Designing a minibinder for an Acidiferrobacter metal-responsive regulator

The chemical problem at this site is how to cover aromatic and aliphatic side chains while also satisfying the charged groups and loop backbone around them. The target is a heavy metal-responsive transcriptional regulator from Acidiferrobacter, possibly a single domain of it, and the binder is a helical protein of 65 residues. All structures and binding outcomes here are computed, and none has been measured.

Target: MVTIGVLAKRAGMGAGALRYYETLGLIQPAGRSRGGYRMYRDEDLRRLRFIRRAQELGFSLDEVAALLRLSERRGARAADVRRLTREKLRDIDRRIHDLERMKQGLERLSGRCRGEGPATECPILAALNAAEVDGVTP

Starting binder: SSLREEFEREARRLLAKAKFYGKNPYFKTNFEAAQELADELEKMREKFGDEEAVEKLAKAVFAFQ

The predicted pose of the binder on its target:
């Protein structure tokens, strides 16, 4: 069993973050030392790595909690895990699509500018100024 | 301004940041956001010393994550 500081270091996390994960019920100490320090087991490291990986994939803390419950509950179904994952994939796909539209818009504006002359004559700035005027007049 | 007013300004700033990260996970991963927000909460705990107020703020901050 290890202290919160040792566990945090092994998980690649700040000790402060573990405090708040504990408050949220995502982890809990297995006991206390004679000095009163929170003590954790090796399986808690595995759980923290699970939490980290899920957060890195874009799962919210509520979704991470749901995934943990499914991973630990007897009789949990792979279909419930797949559903949460598919919902996340759709969210990611929508965001990728939005970013592609933004990139294409900038590419069109950039293609109008040769990068020469004063900024007051820049086609990119002219287009942005016109959009501001168009925003007033639908 | 009072120490209480300073705490409230920092709390509003941190909540706005947490809300932004929750709505924009592509700017920063949820893991990175949680680590940064936790670090800022610890700095507030050290600066203001009000454990109960910081814990209440932390629950609100992490509700966006």
């Amino acid at each position: 069993m290890v202290t919160i500081g040792v566990l945090a270091k092994r998980a690649g996390m700040g000790a402060g973050a573990l405090r708040y994960y504990e408050t949220l019920g995502l982890i809990q100490p297995a006991g206390r030392s004679r000095g009163g320090y929170r003590m954790y087991r090796d399986e808690d490291l595995r759980r923290l790595r699970f939490i980290r990986r899920a957060q890195e994939l874009g799962f919210s803390l509520d979704e991470v909690a749901a995934l943990l419950r499914l991973s630990e509950r007897r009789g949990a179904r792979a279909a419930d895990v797949r559903r949460l994952t598919r919902e996340k994939l759709r969210d990611i796909d929508r965001r990728i699509h939005d970013l592609e539209r933004m990139k294409q818009g900038l590419e069109r504006l950039s293609g109008r500018c040769r990068g020469e002359g004063p900024a007051t004559e820049c086609p990119i700035l002219a287009a942005l100024n016109a959009a501001e005027v168009d925003g007033v007049t639908p | 301004s009072s120490l209480r007013e300073e705490f409230e300004r920092e709390a509003r700033r941190l909540l706005a940041k947490a809300k932004f990260y929750g709505k924009n996970p592509y700017f920063k991963t949820n893991f990175e956001a949680a680590q940064e927000l936790a670090d800022e909460l610890e700095k507030m705990r050290e600066k203001f010393g009000d454990e109960e107020a910081v814990e209440k703020l932390a629950k609100a901050v992490f509700a966006f994550q």

The binder's second and third helices lie against the target's G16 to L24 stretch and also reach its R52 to L61 region. Each mutant is built on, and compared with, the best design so far, which I call the template. Replacements are always in the binder.

1. N30R replaces a helix 2 asparagine that packs against the target's Q55 and hydrogen-bonds to the backbone of G58 and F59. In the modelled complex, the mutant binds more favorably than the template. Arginine keeps the G58 hydrogen bond and lies along Q55, G58, F59 and S60. That wider coverage probably outweighs having the target's positive K88 nearby. R30 joins the template.

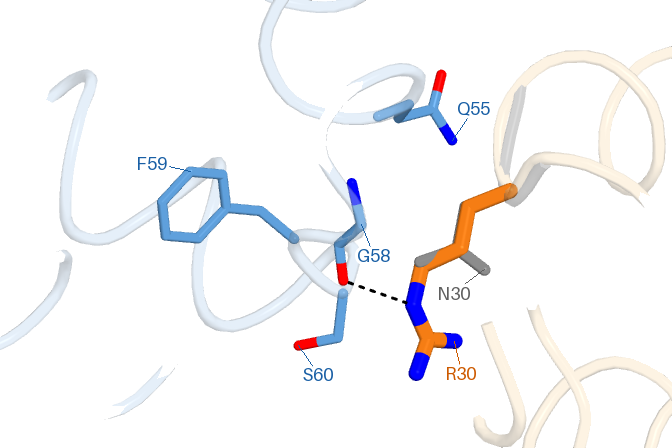
N30R beside the target's Q55, G58, F59 and S60, with the old side chain gray, the new one orange and target residues blue. The close-ups each come from a single predicted structure, whose polar contacts are dashed; the description keeps to bonds found in a majority of the models.

2. R30E, E55K and Q65M come together. R30 covers the target's G58 to S60 loop, E55 in helix 3 grazes its T23, and the terminal Q65 meets its L61 through packing and a backbone hydrogen bond. The predicted outcome is a loss. E30 gains a salt bridge to the target's R95 but gives up the G58 hydrogen bond and some loop coverage. K55 rests on T23, while M65 keeps only the backbone bond. The lost contacts may be responsible, but no single replacement can be blamed. The template stands.

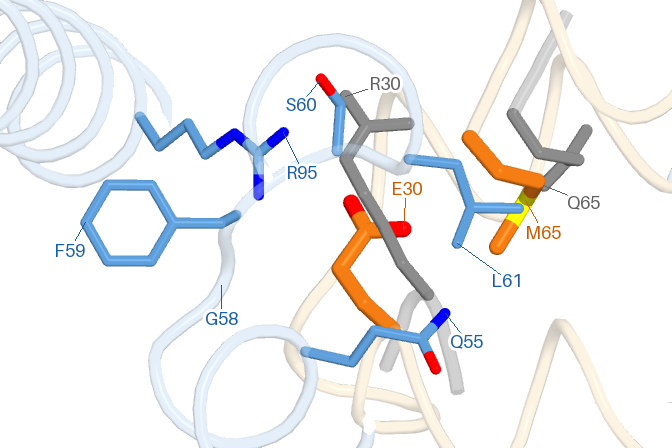
R30E and Q65M with the target's Q55, G58 to L61, and R95.

3. Consider A38V, at a helix 2 alanine lying against the target's A17 and Y20. It tends to worsen modelled binding. Valine keeps both contacts and adds the target's G16, so the contacts alone don't explain the loss. The gap may be too tight for a branched side chain, and valine also suits helices less well. A38 stays.

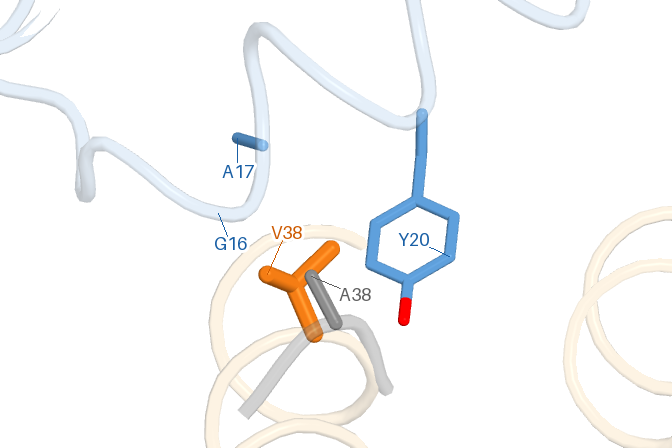
A38V with the target's G16, A17 and Y20.

4. F31W enlarges a helix 2 ring that rests on the target's M13 and R52. The mutant is predicted to bind more avidly than the template. Tryptophan additionally reaches the target's Y21 and Q55, and the binder's A34 now touches Y21 too. The broader ring presumably buries enough surface to offset small losses elsewhere. W31 is carried forward.

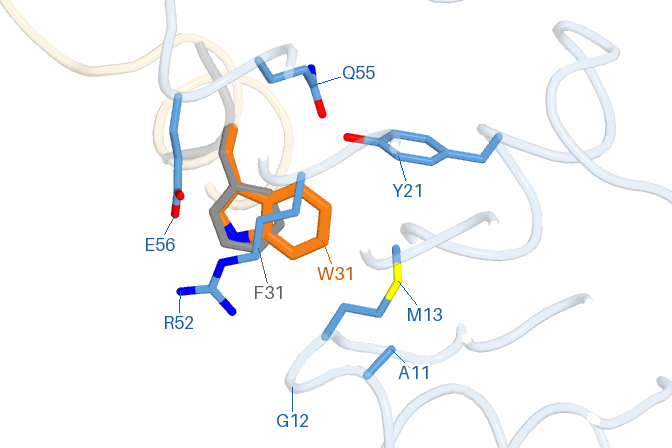
F31W among the target's M13, Y21, R52, Q55 and E56.

5. Q35R changes the helix 2 glutamine that hydrogen-bonds to the target's Y21. The prediction is a severe impairment. Arginine loses that bond and merely brushes the target's G12, which suggests that glutamine's length and polar amide fit this spot. Q35 stays.

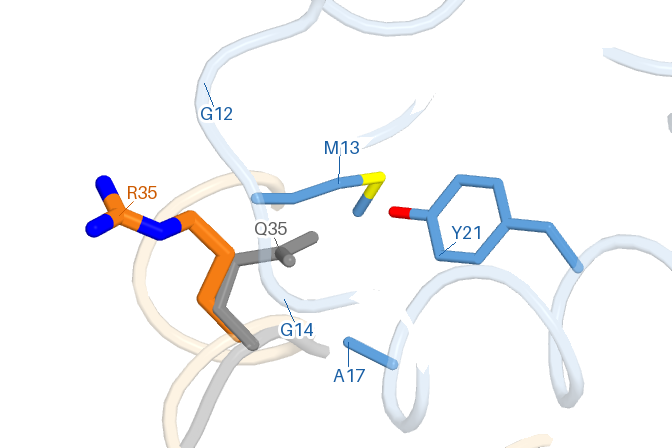
Q35R near the target's G12, M13, A17 and Y21.

6. A34F puts a ring on helix 2 where alanine touches only the target's Y21. In the computed complex, this mutant binds more favorably than the template. Phenylalanine contacts the target's A17, Y20, Y21, L24 and L61, apparently filling a hydrophobic hollow that alanine leaves open. The gain comes even though W31 loses M13 and Y21, and the binder's E42 loses its salt bridge to the target's R19. F34 enters the template.

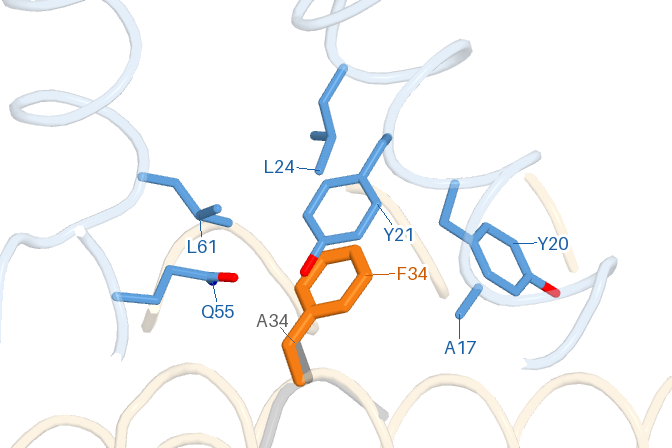
A34F among the target's A17, Y20, Y21, L24 and L61.

7. G22A adds a methyl group in helix 1, at a position with no steady target contact. The predicted outcome is no appreciable change. Alanine makes no steady contact either, and any help it gives the helix does not show. The template keeps glycine.

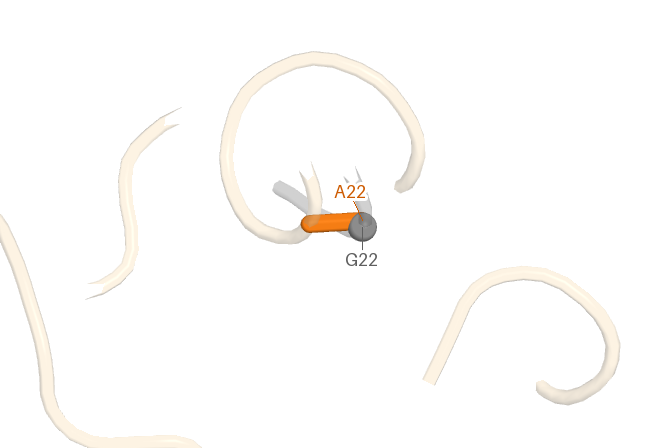
G22A, with no target residue close enough to draw.

8. Take L41A, which trims a helix 2 leucine packed against the target's Y20. It tends to leave modelled binding alone. Alanine still touches Y20, so the rest of the leucine seems to contribute little. L41 remains.

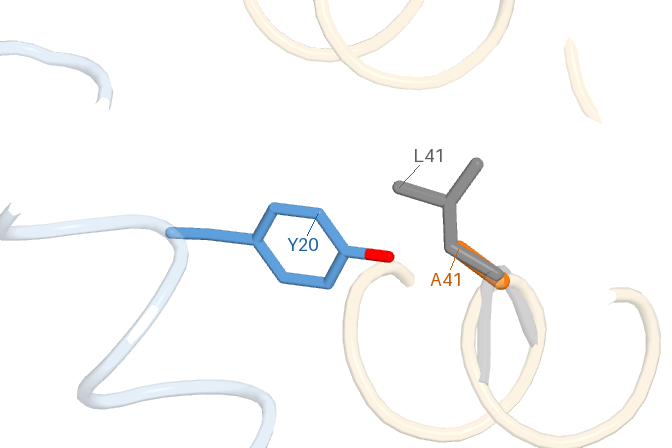
L41A beside the target's Y20.

9. A58Y replaces a helix 3 alanine that also sits against the target's Y20. The mutant is expected to bind far less avidly than the template. Tyrosine only skims the target's G16, R19 and Y20. Although the E42 salt bridge returns, the binder's A38 and L41 lose Y20, and F34 loses L24. The bulky ring probably props the surfaces apart, so A58 stays.

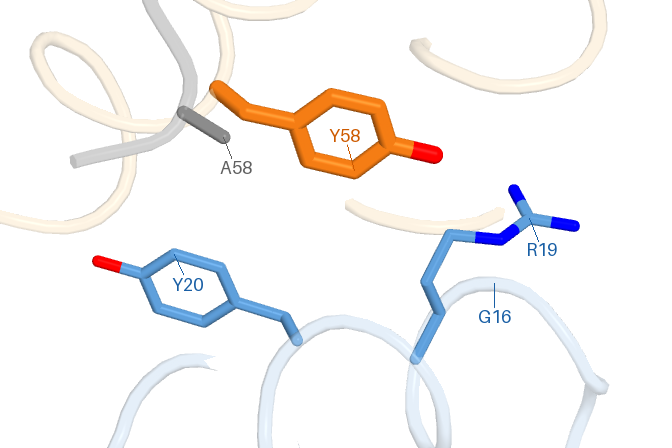
A58Y with the target's G16, R19 and Y20.

10. G22A, M44L and Q65L are combined. Neither G22 nor M44, in helix 2, steadily touches the target, while Q65 packs and hydrogen-bonds with its L61. The result is a predicted improvement in binding. A22 grazes the target's R95, L44 makes no steady contact, and L65 keeps both interactions with L61. G22A was neutral alone, which points toward the other replacements or the combination. Leucine may be a better hydrophobic partner for L61, but nothing isolates that effect. All three enter the template.

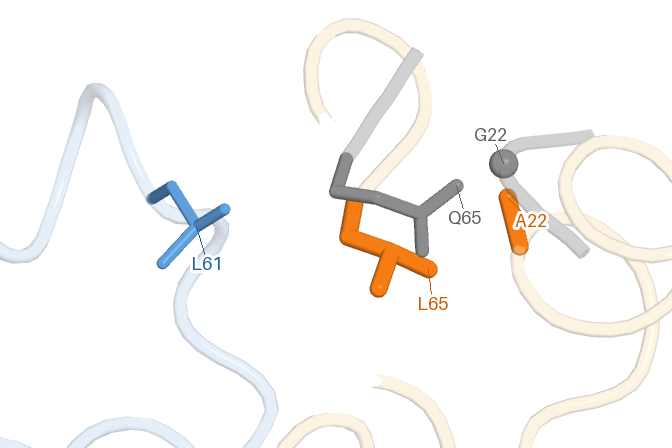
Q65L and G22A, with the target's L61.

11. E42I removes a helix 2 glutamate that, in this template, packs on the target's G16 and Y20, hydrogen-bonds to Y20 and forms a salt bridge with R19. The modelled mutant binds less favorably. Isoleucine preserves the packing but can make neither polar interaction, which is the likely cost. E42 stays.

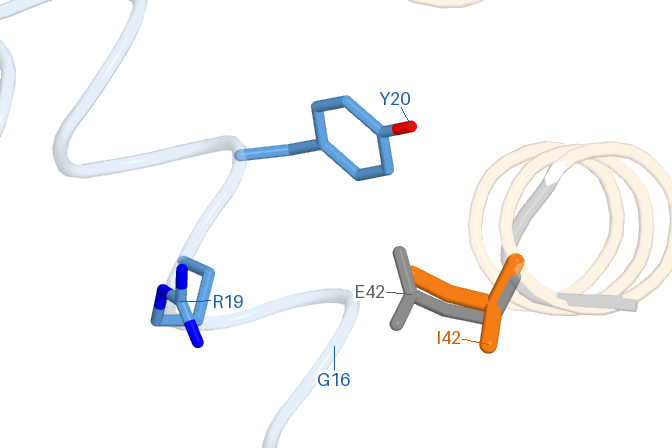
E42I with the target's G16, R19 and Y20.

12. E55Q neutralizes the binder glutamate resting on the target's T23. The computed outcome is essentially no change. Glutamine touches T23 only lightly, and the negative charge appears dispensable here. The template keeps E55.

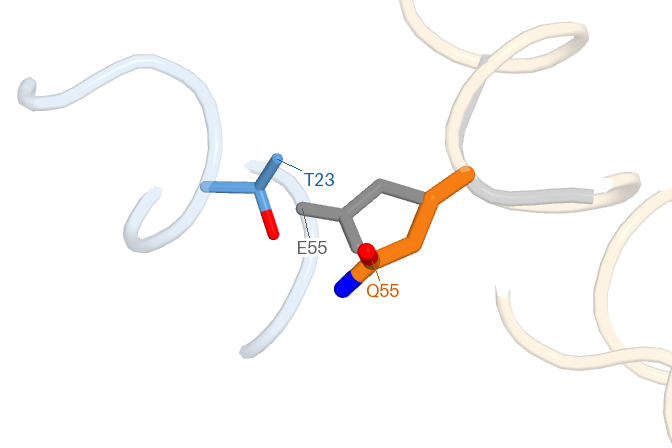
E55Q beside the target's T23.

13. Consider Y26M, L41F and E42L together. The binder's loop residue Y26 grazes the target's L99, L41 packs on its Y20, and E42 bonds with R19 and Y20. The set greatly worsens predicted binding. No reliable bound arrangement emerges, so there are no new contacts to interpret. Losing the glutamate plausibly contributes, as with E42I, but the other replacements may matter too. None is kept.

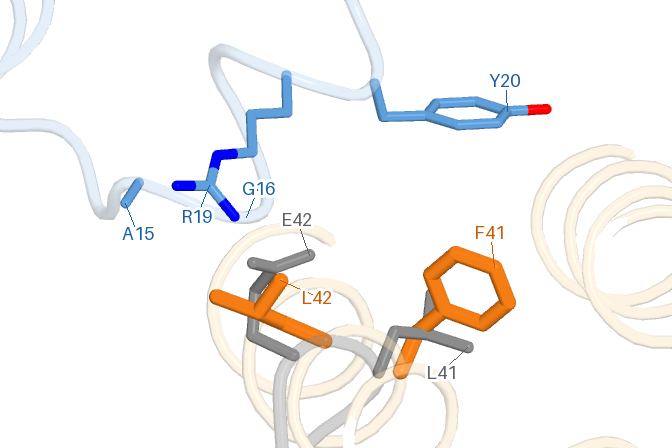
E42L and L41F near the target's G16, R19 and Y20.

14. Y26W, R30E and V54I are next. Y26 and helix 3's V54 lightly touch the target's L99 and Y20 respectively, while R30 packs on its Q55, G58 and S60 and bonds to the G58 backbone. This mutant is predicted to bind less avidly than the template. W26 settles against L99 and I54 still only brushes Y20, while E30 loses S60 and the hydrogen bond. R30E is a suspect, as in mutant 2, though again it is not isolated. The template is unchanged.

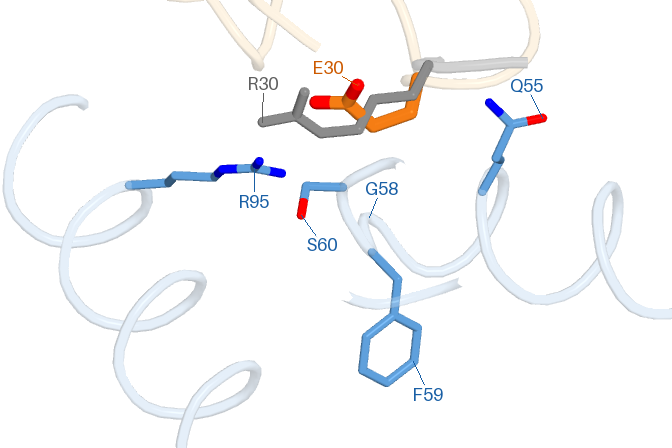
R30E with the target's Q55, G58, F59, S60 and R95.

15. R30F swaps that same loop-binding arginine, which now sits near the target's positive R95, for an aromatic ring. The prediction is an impairment. Phenylalanine covers the target's Q55, G58, F59 and S60 but cannot donate a hydrogen bond, so coverage alone seems insufficient. R30 stays.

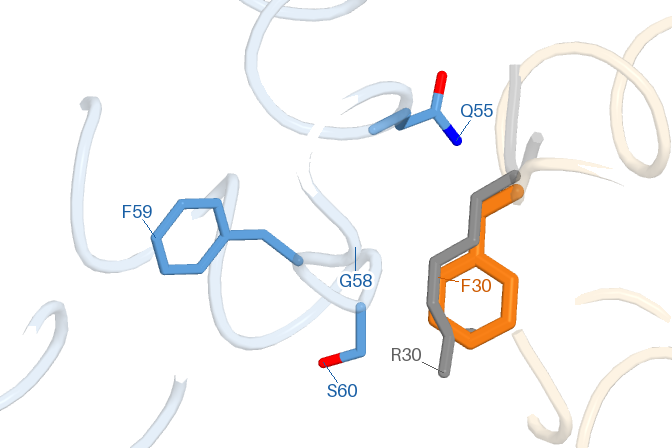
R30F against the target's Q55, G58, F59 and S60.

16. F34M, A38T and L65E alter the ring in the target's hydrophobic hollow, the alanine against its A17 and Y20, and the leucine on its L61. In the modelled complex, the mutant binds far less favorably than the template. M34 retains only Y21 and L61, T38 keeps alanine's contacts, and E65 touches S60 and L61 and bonds to the L61 backbone. A half-empty hollow and another branched residue at 38 could both hurt, but their shares are unknown. All three are dropped.

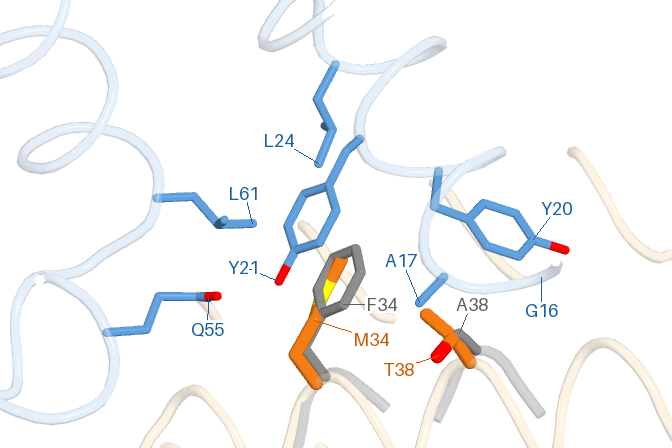
F34M and A38T with the target's A17, Y20, Y21, L24 and L61.

17. E55R reverses the charge of the binder residue lying on the target's T23. The predicted outcome is about the same binding. Arginine makes only glancing contact with T23, and together with E55Q this suggests that charge matters little here. E55 remains.

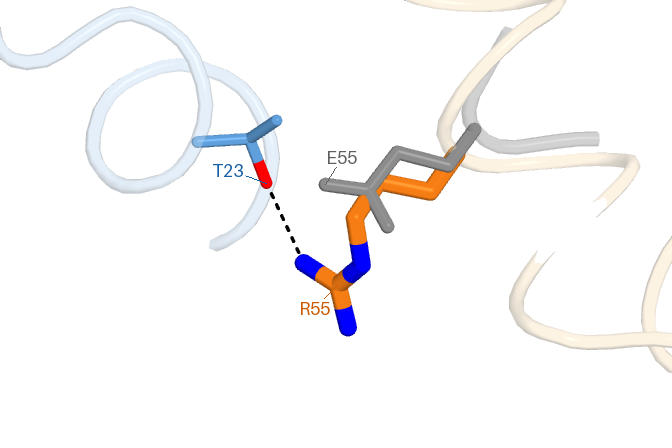
E55R beside the target's T23.

18. Now take A22V, F34W and Q35L. A22 grazes the target's R95, F34 occupies the hollow, and Q35 hydrogen-bonds to the target's Y21. The combination sharply worsens modelled binding. V22 makes a backbone hydrogen bond to R95, W34 keeps phenylalanine's contacts and bonds to Y21, and L35 trades its Y21 bond for packing on M13. These contacts don't readily explain so large a loss. Removing Q35, as in mutant 5, or crowding the hollow may contribute. The template stands.

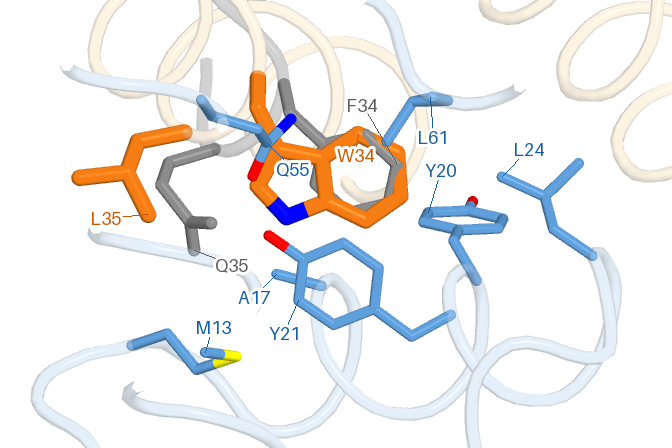
F34W and Q35L among the target's M13, A17, Y20, Y21, L24 and L61.

19. R30L places an aliphatic side chain where arginine spans the target's Q55, G58 and S60 and bonds to the G58 backbone. The mutant is expected to bind less avidly than the template. Leucine keeps only the Q55 and G58 packing, consistent with this position needing both reach and a hydrogen-bond donor. R30 stays.

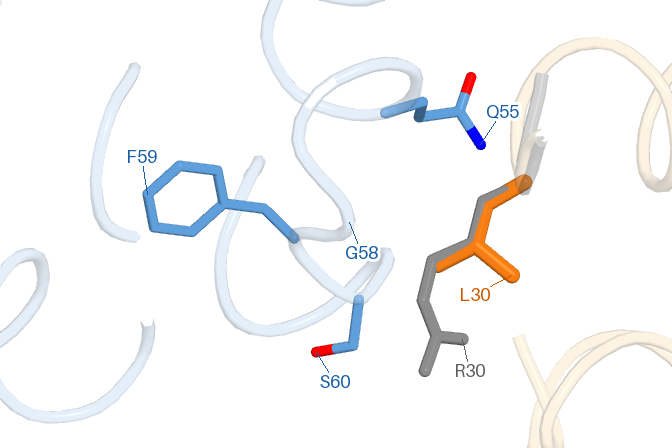
R30L with the target's Q55, G58, F59 and S60.

The best design overall is mutant 10, which carries G22A, N30R, F31W, A34F, M44L and Q65L. It is predicted to bind far better than the starting binder, and its interface is modelled with confidence.

Final binder: SSLREEFEREARRLLAKAKFYAKNPYFKTRWEAFQELADELEKLREKFGDEEAVEKLAKAVFAFL

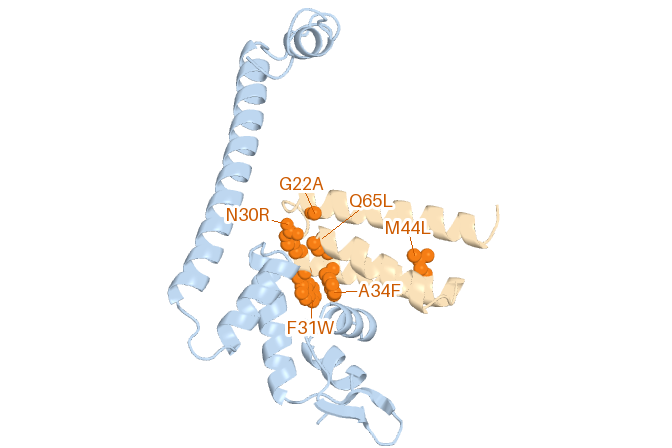
The final complex, with the target pale blue, the binder pale orange and the side chains that differ from the start as orange spheres.

For this target, the predictions favor phenylalanine at binder position 34, filling the hollow formed by the target's A17, Y20, Y21, L24 and L61, and tryptophan at 31 against its R52 and Q55. The binder's F62 also packs on Y20, L24 and L61, though it is never varied. Leucine at 65 suits the target's L61, with the caveat that its benefit is not isolated.

Around that core, the predictions favor specific polar partners: arginine at 30 for the target's G58 backbone and neighboring loop, glutamine at 35 for its Y21, and glutamate at 42 for its R19 and Y20. Binder position 55 tolerates either charge or none, and 41 can shrink to alanine. The changes to avoid are added bulk at 38 and 58, where alanine fits closely against the target's Y20, and trading the hydrogen bonds at 30, 35 and 42 for hydrophobic contact alone.